The target was a YolD-like family protein from Priestia, with the sequence: MKKWRPFATMPEQYIGLKEMINKQSEVAQPVLTEEQMEQMNFTLIEALHTNKQVYLTYYKRGQCITETGCIQFVDSLGELFVFIDDVFELKNKMRLSELIDVRFV

The starting binder was an antibody Fv, with the sequence: VH: QVQLVQSGAEVKKPGASVKVSCKAFGYNFRISATHWVRQAPGQGLEWVGWIISYTGKTNYAQKFQGRVTMTRDTSISTAYMELSRLRSDDTAVYYCARLGVIDEDGDIWGQGTMVTVSS VL: DIQMTQSPSSVSASVGDRVTIACRASESIRTYLNWYQQRPGKAPQLLIYAADKLLSGVPSRFSGSGSGTDFTLTINSLQPEDFATYYCQQSQSTSLTFGGGTKLEIK

The two are predicted to dock like this:
């Protein structure tokens, strides 16, 4: 069972509790089919060139996390990509191997 | 090995059209986009437009709207740029490139195609 | 289209010098800014993407900084092979634009 965003509304003073809850609800990293990977690659390239907002779903610390943002660059040599999140306009450098899904907003 | 190979130099008269080809080798052309960039002699780089191979969607610089057409043939991994109603200030080297994505060979640029427009 | 203004248009410097090249966008491009090097007679080559990310294999004497409208490329300890023209390029818009270029001449 995939979890959408874990516990985003929890107060910061409960960070230790949040980490313990997340460990109890950890999921295995999803395995994508070749067709799913190909479709994700097409969407990534279109998003890169059209600058349209996307929902990015990636695997981190036993959880699937979804964020919104814009794709800035793809570095296949480093197996990385860069996106700018919508909330703070921060650059995020992420591994392509951890990307699960990309879809347009 | 990854590369882009362009068609040869062209000499044209004002008012004519030119079509430059750009064949891709060594990467999945179908899931990529191809940009066209030109450079007049002694001048800087000027972006002309891009085409997304999968959809055929294009985007052109405002300066070239109505005069440029970009197409591709995914069966032969080839992108094309056609520029019509040529004038002398269209004289330039025209590059095709894969931008925004890099691999072990770095960014990918064609060798350039010289287009000379003279009466 | 987003206009990109580079300065200076040319610079002469000696081996070992520090050189700084500026690029200004007509509107915010956040960090959608790339730097290219073009040696005489060659196609351009990417050096820096996302304003400050150095492409693998590019010497560490190159660095980029900036966000919003103002960006810089810095070359520390200039080497003879750095003789080239440098271009900034924005990708904030779907219609890309390049700066006018900065020609770096080695004394």
């Amino acid at each position: 069972m995939k979890k959408w965003r874990p516990f985003a509304t929890m107060p910061e003073q409960y960070i230790g509790l949040k980490e313990m809850i997340n460990k109890q609800s950890e999921v295995a990293q999803p395995v994508l089919t070749e067709e799913q990977m190909e479709q994700m690659n097409f969407t990534l390239i279109e998003a890169l060139h059209t600058n349209k907002q996307v929902y990015l779903t990636y695997y981190k610390r036993g959880q699937c996390i979804t964020e919104t943002g814009c794709i800035q660059f793809v570095d296949s040599l480093g197996e990385l990509f860069v996106f700018i999140d919508d909330v703070f306009e921060l650059k995020n450098k992420m591994r392509l191997s951890e990307l699960i899904d990309v879809r347009f907003v | 090995q990854v590369q882009l190979v362009q068609s040869g130099a062209e000499v044209k008269k004002p008012g004519a059209s030119v079509k430059v080809s750009c064949k891709a080798f060594g990467y999945n052309f179908r899931i990529s986009a191809t940009h066209w960039v030109r450079q007049a002699p002694g001048q800087g780089l000027e972006w002309v437009g891009w085409i997304i191979s999968y959809t055929g969607k294009t985007n052109y610089a405002q300066k070239f709207q109505g005069r440029v057409t970009m197409t591709r043939d995914t069966s032969i991994s080839t992108a094309y740029m056609e520029l019509s109603r040529l004038r002398s200030d269209d004289t330039a080297v025209y590059y095709c490139a894969r931008l925004g994505v890099i691999d072990e060979d770095g960014d990918i640029w064609g060798q350039g195609t010289m287009v000379t427009v003279s009466s | 289209d987003i206009q990109m203004t580079q300065s200076p248009s040319s610079v002469s410097a000696s081996v070992g010098d520090r050189v700084t090249i500026a690029c200004r966008a007509s509107e915010s491009i956040r960090t959608y800014l790339n730097w290219y090097q073009q040696r005489p007679g060659k196609a351009p080559q990417l050096l820096i993407y996302a304003a400050d990310k150095l492409l693998s294999g590019v010497p560490s004497r190159f660095s980029g900084s900036g966000s919003g409208t103002d960006f810089t490329l810095t070359i520390n300890s200039l080497q003879p092979e750095d003789f080239a023209t440098y271009y900034c390029q924005q990708s904030q818009s779907t219609s890309l634009t390049f700066g006018g270029g900065t020609k770096l001449e080695i004394k």

Binder residues carry the prefix H: (heavy) or L: (light) and are numbered sequentially along each chain; target residues have no prefix. However plausible, the structures and binding effects described here were computed rather than measured.

The site comprised a helical face from E38 to T50, strands bearing Q72, F73, V74, V82, I84, K91 and K93, and adjoining loops. CDR-H1 and CDR-H2 lay against the helix, CDR-H3 paired with the backbone of V74 and S76, and the light chain covered the strands and reached T50 and N51. Each mutant was made from, and compared with, the best design so far, termed the baseline.

The sequence containing H:H35->Q/L:D52->L was predicted to bind the target far more loosely. H:H35 had hydrogen-bonded to H49 and rested against it, while L:D52 had formed a salt bridge with K91 that leucine cannot make. The mutant could not be placed reliably on the target, and either change could have been responsible.

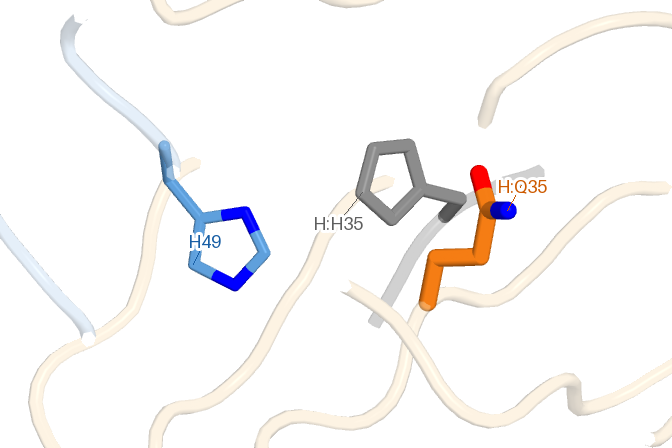
H:H35->Q beside H49, with the old side chain gray, the new one orange and the target residue blue. In every panel, a dashed line is a polar contact in that particular model; the description keeps to bonds found in a majority of the models.

The model indicated that H:R30->K/H:G100->D greatly weakened the interface. H:R30 had paired with E38 and leaned on F42, and H:G100 had hydrogen-bonded to V74, backbone to backbone. No dependable complex emerged. Lysine retained the positive charge, so an aspartate in largely nonpolar surroundings was perhaps the more disruptive change.

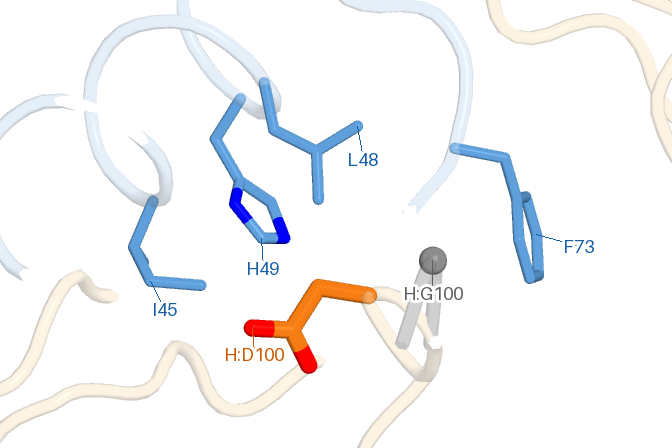
H:G100->D, overlaid on the baseline pose, near I45, L48, H49 and F73.

For the H:Y54->H/L:K53->Y mutant, predicted binding was far better, and it became the baseline. H:H54 lay against F42 as the tyrosine had. L:K53 had held a positive charge near K91, whereas L:Y53 packed against V82, K91 and K93. Exchanging repulsion for a ring able to lie along the lysines' hydrocarbon stems probably helped, although neither substitution was tested alone.

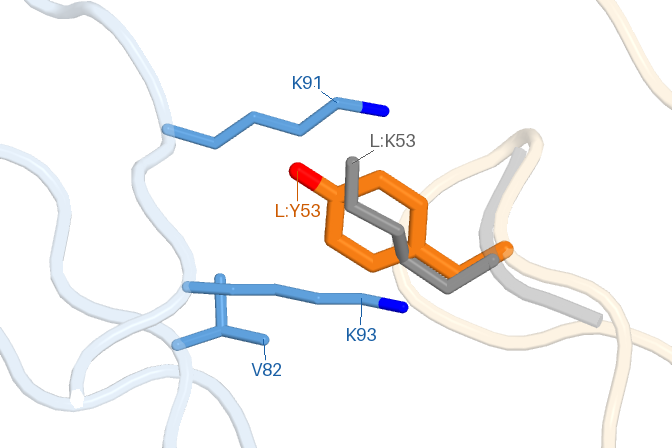
L:K53->Y with V82, K91 and K93.

Our model estimated that H:G26->A/L:R30->S/L:A50->Y/L:S93->K diminished binding. L:A50 had made a backbone hydrogen bond to K91; the tyrosine instead spread over Q72, V82, I84 and K91. Meanwhile L:T31 lost its hydrogen bonds to Q72 and its packing against K91, suggesting that the ring had crowded it out. The other new residues made no lasting contact.

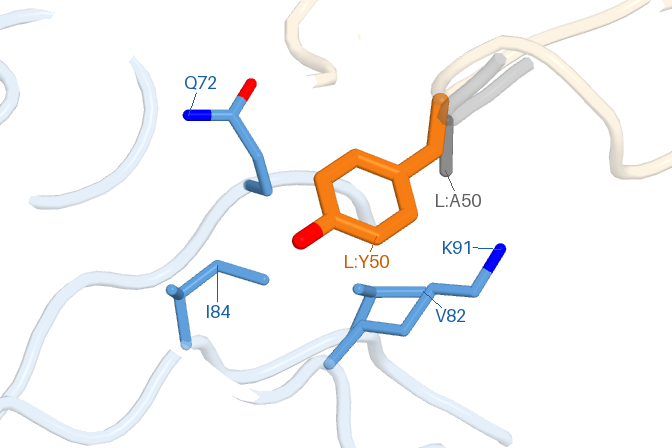
L:A50->Y with Q72, V82, I84 and K91.

In the prediction, H:A33->L/L:Y32->R seemed to hurt binding. H:L33 still met H49, but H:W50 no longer did. L:R32 kept the tyrosine's contact with Q72 and hydrogen-bonded to N51 and the backbone of L48 and I71, but left I84, while L:Y49 lost D75 and V82. The added polar bonds apparently did not repay the lost packing.

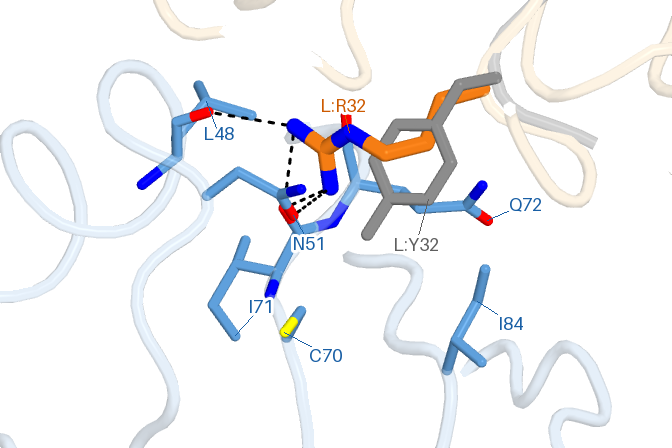
L:Y32->R with L48, N51, I71, Q72 and I84.

The sequence containing H:I31->F/H:K57->E was expected to bind much more loosely. H:I31 had fitted against N41 and F42, where a phenyl ring may have been too bulky. Glutamate should, if anything, have relieved the repulsion between H:K57 and K52, but without a credible bound structure this reading remained tentative.

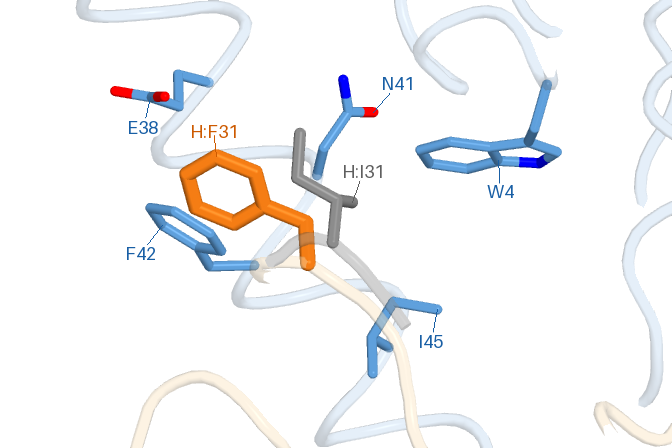
H:I31->F, overlaid on the baseline pose, near E38, N41, F42 and I45.

According to the model, H:I52->N/L:A51->W severely weakened the interface. H:I52 had rested on E46, and L:A51 had only grazed K91. The mutant's placement was uncertain; both the loss of a nonpolar side chain at the helix and a lack of room for tryptophan were plausible causes.

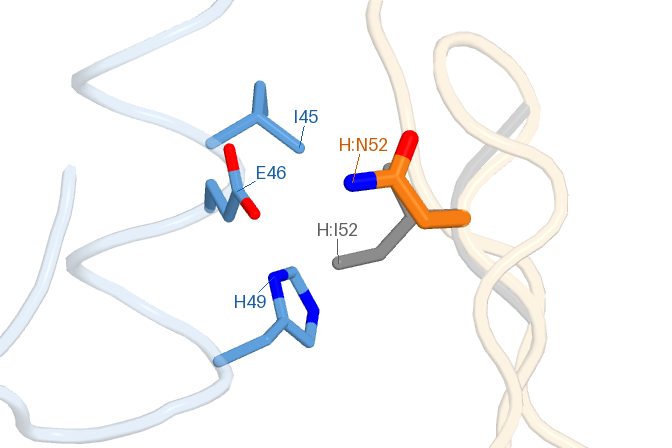
H:I52->N, overlaid on the baseline pose, near I45, E46 and H49.

For the H:R98->K/L:Y49->F mutant, computed binding was about the same, and the baseline was retained. Neither residue at H:98 engaged the target steadily. L:F49 stayed against F73, left V82 and replaced the tyrosine's hydrogen bond to D75 with simple packing, suggesting that the hydroxyl was dispensable.

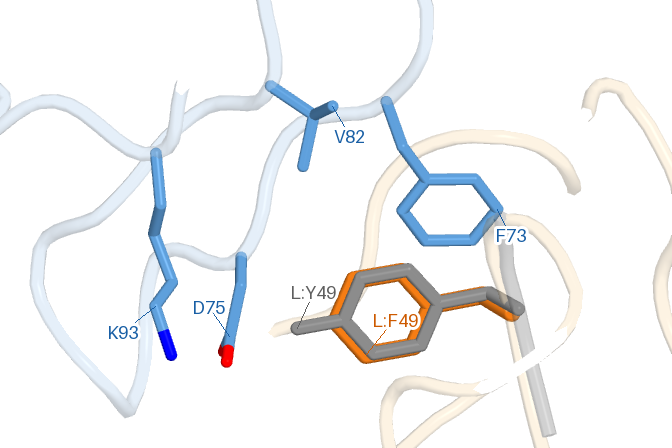
L:Y49->F with F73, D75, V82 and K93.

Our model estimated that H:G100->P/L:Y49->A left binding essentially unchanged, and the pair was not kept. Proline, which has no amide hydrogen, lost the glycine's backbone bond to V74, and H:I102 also lost its bond to that residue. L:A49 retained only F73. New contacts, including L:Y53 with F73 and the H:L99 backbone with H49, may have compensated.

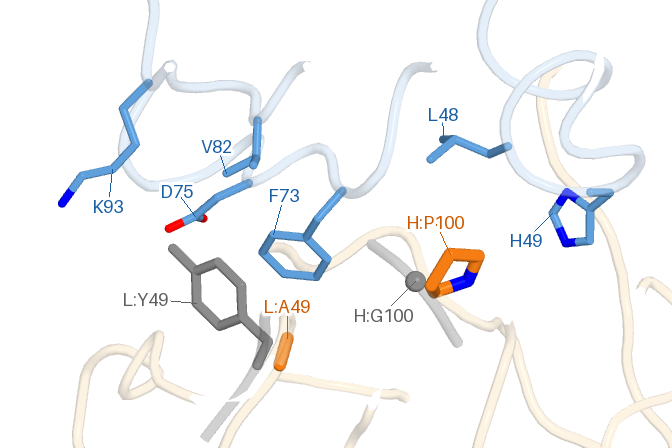
L:Y49->A and H:G100->P with L48, H49, F73, D75 and V82.

The pair H:Y27->V/L:T94->S seemed to help predicted binding and was carried forward. H:V27 brushed W4, whereas the tyrosine had made no stable contact, and L:S94 sat against T50 as the threonine had. H:W50 gained packing on T50, while L:Y49 lost V82. These small shifts did not clearly explain the improvement.

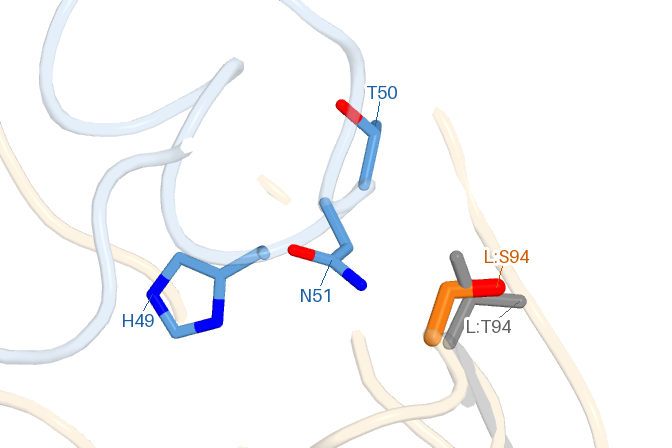
L:T94->S with H49, T50 and N51.

The sequence containing H:H54->Y/L:Y53->L was predicted to bind more loosely. The restored H:Y54 still met F42, but L:L53 reached only K93, giving up V82 and K91, and L:Y49 lost its hydrogen bond to D75. Leucine probably covered this surface less well than a flat ring, though the heavy-chain reversion may also have contributed.

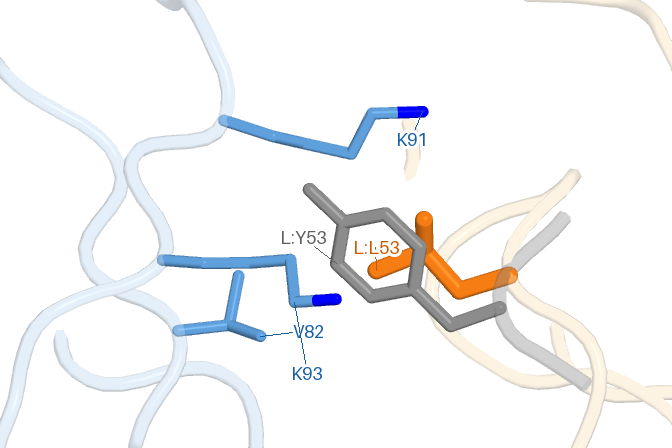
L:Y53->L with V82, K91 and K93.

The model indicated that H:I31->L/H:L99->E/L:Y49->F/L:Y53->E greatly weakened the interface. H:L31 retained N41 and F42, and L:F49 packed against D75 instead of hydrogen-bonding to it. H:E99 met L48 and bonded to H49, which the leucine had scarcely reached. L:E53 formed salt bridges with K91 and K93 but left V82. The binder also shifted, losing the H:G100 bond to V74 and the packing of H:H35 on H49 and H:W50 on T50, which apparently outweighed the polar gains.

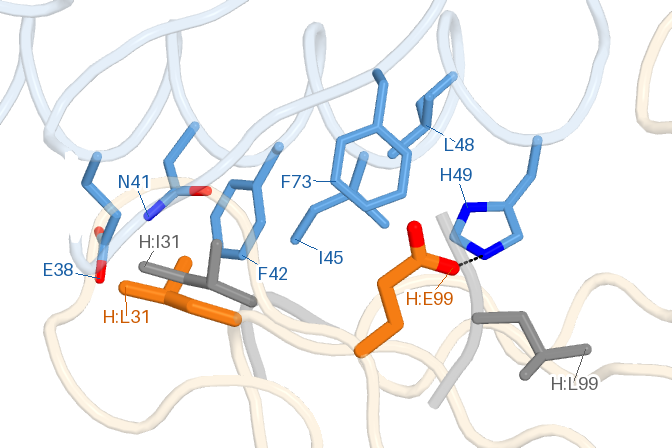
H:I31->L and H:L99->E with N41, F42, L48 and H49.

For the H:H54->N/H:G100->A/H:D103->P/L:Y53->F mutant, modelled binding was worse. H:N54 kept F42, H:A100 kept the V74 bond and added L48, H:P103 remained peripheral near L77, and L:F53 preserved the tyrosine's packing. Apart from H:W50 leaving T50, the contacts offered little explanation.

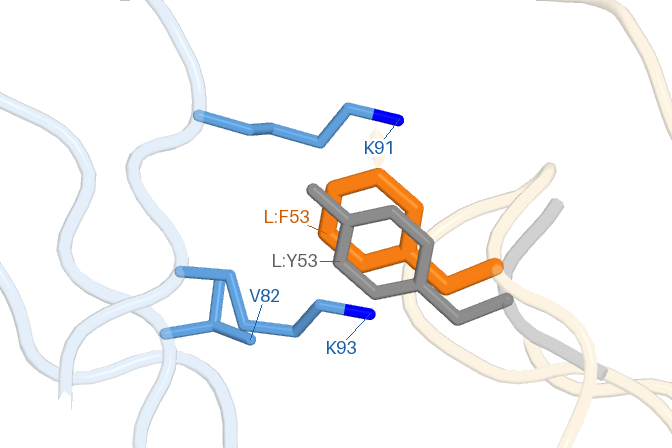
L:Y53->F with V82, K91 and K93.

Our model estimated that H:T55->S/H:K57->E/H:V101->I/L:Y32->F boosted binding, and this mutant became the baseline. H:S55, like the threonine, only skimmed E46. The charge reversal at H:57 gave up a salt bridge to E46 but removed the repulsion with K52. H:I101 lay against L48, whereas the valine had met F7, and L:F32 added N51 to its packing on Q72 and I84. With H:I31 also reaching I45, better packing was a likely cause, though no single substitution could be credited.

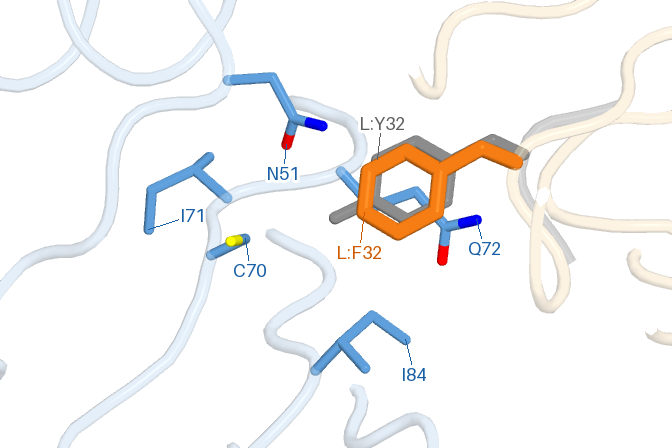
L:Y32->F with N51, Q72 and I84.

In the prediction, H:H54->N/H:I101->G appeared to hurt binding. In the baseline, H:H54 touched F42 and E46 and hydrogen-bonded to the latter; asparagine kept only F42. Glycine exchanged the L48 packing for a backbone hydrogen bond to S76, and H:I102 lost F73 and its bond to V74, consistent with a more flexible, rearranged loop.

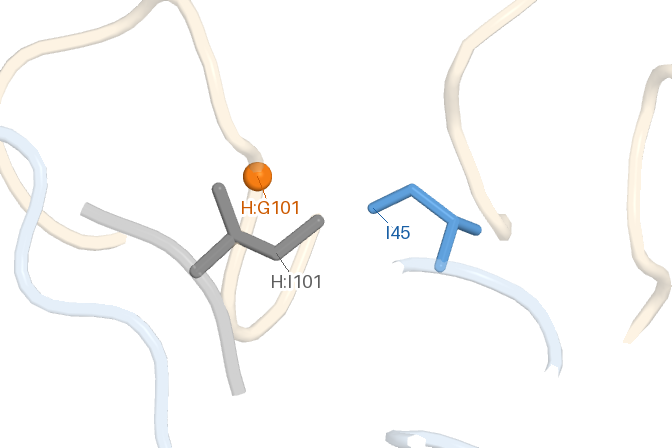
H:I101->G near I45, with the baseline binder overlaid on the mutant's pose.

The sequence containing L:T31->E/L:Y53->E was computed to bind more loosely. L:E31 lost the threonine's hydrogen bonds to Q72 and made only glancing contacts. L:E53 again formed salt bridges with K91 and K93 while leaving V82. Matching the lysines' charge apparently could not make up for these losses.

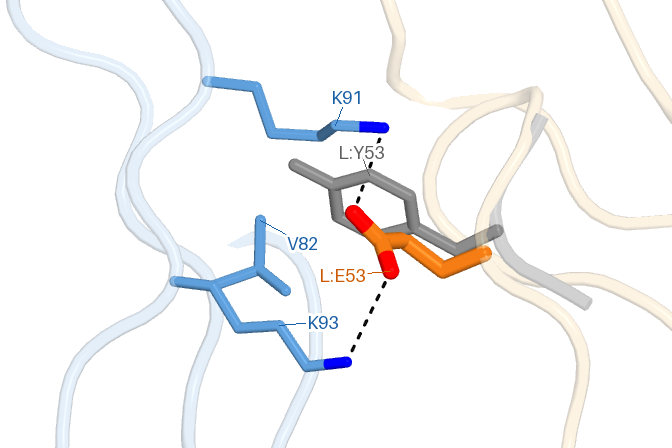
L:Y53->E with V82, K91 and K93.

The best design overall therefore carried H:Y27->V/H:Y54->H/H:T55->S/H:K57->E/H:V101->I and L:Y32->F/L:K53->Y/L:T94->S. It was predicted to bind far better than the starting Fv, through a confidently modelled interface, and its sequence was: VH: QVQLVQSGAEVKKPGASVKVSCKAFGVNFRISATHWVRQAPGQGLEWVGWIISHSGETNYAQKFQGRVTMTRDTSISTAYMELSRLRSDDTAVYYCARLGIIDEDGDIWGQGTMVTVSS VL: DIQMTQSPSSVSASVGDRVTIACRASESIRTFLNWYQQRPGKAPQLLIYAADYLLSGVPSRFSGSGSGTDFTLTINSLQPEDFATYYCQQSQSSSLTFGGGTKLEIK

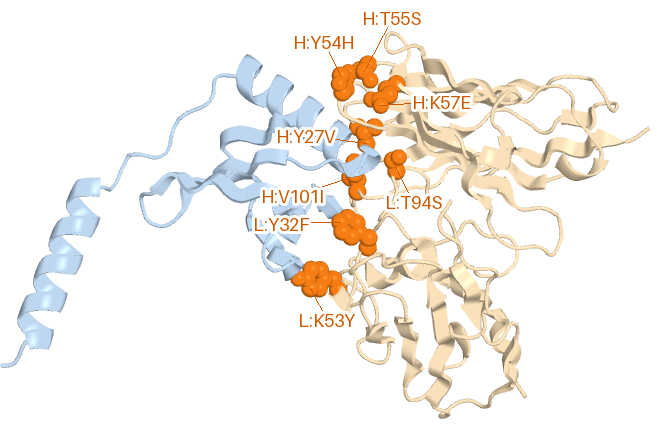
The final complex, with the target pale blue, the binder pale orange and the side chains that differ from the start as orange spheres.

Along the helix, the predictions favored arginine at H:30 opposite E38, isoleucines at H:31, H:52 and H:101 for packing, and rings able both to pack and to hydrogen-bond: H:H35 and H:W50 at H49, and H:H54 at F42 and E46. H:G100 and H:I102 supplied backbone pairing with V74 and S76, although the V74 bonds were lost in one mutant without net cost.

Over the strands, they favored tyrosine at L:53 across V82, K91 and K93, an aromatic ring at L:32, threonine at L:31 bonding to Q72, small residues at L:50 and L:51, and aspartate at L:52 opposite K91. L:49 tolerated smaller side chains. Because substitutions were always made together, the features to avoid remained inferences: positive charge beside K91, extra bulk at H:31, L:50 or L:51, acidic residues at H:99 or H:100, glycine at H:101, and salt bridges or hydrogen bonds gained at the expense of packing.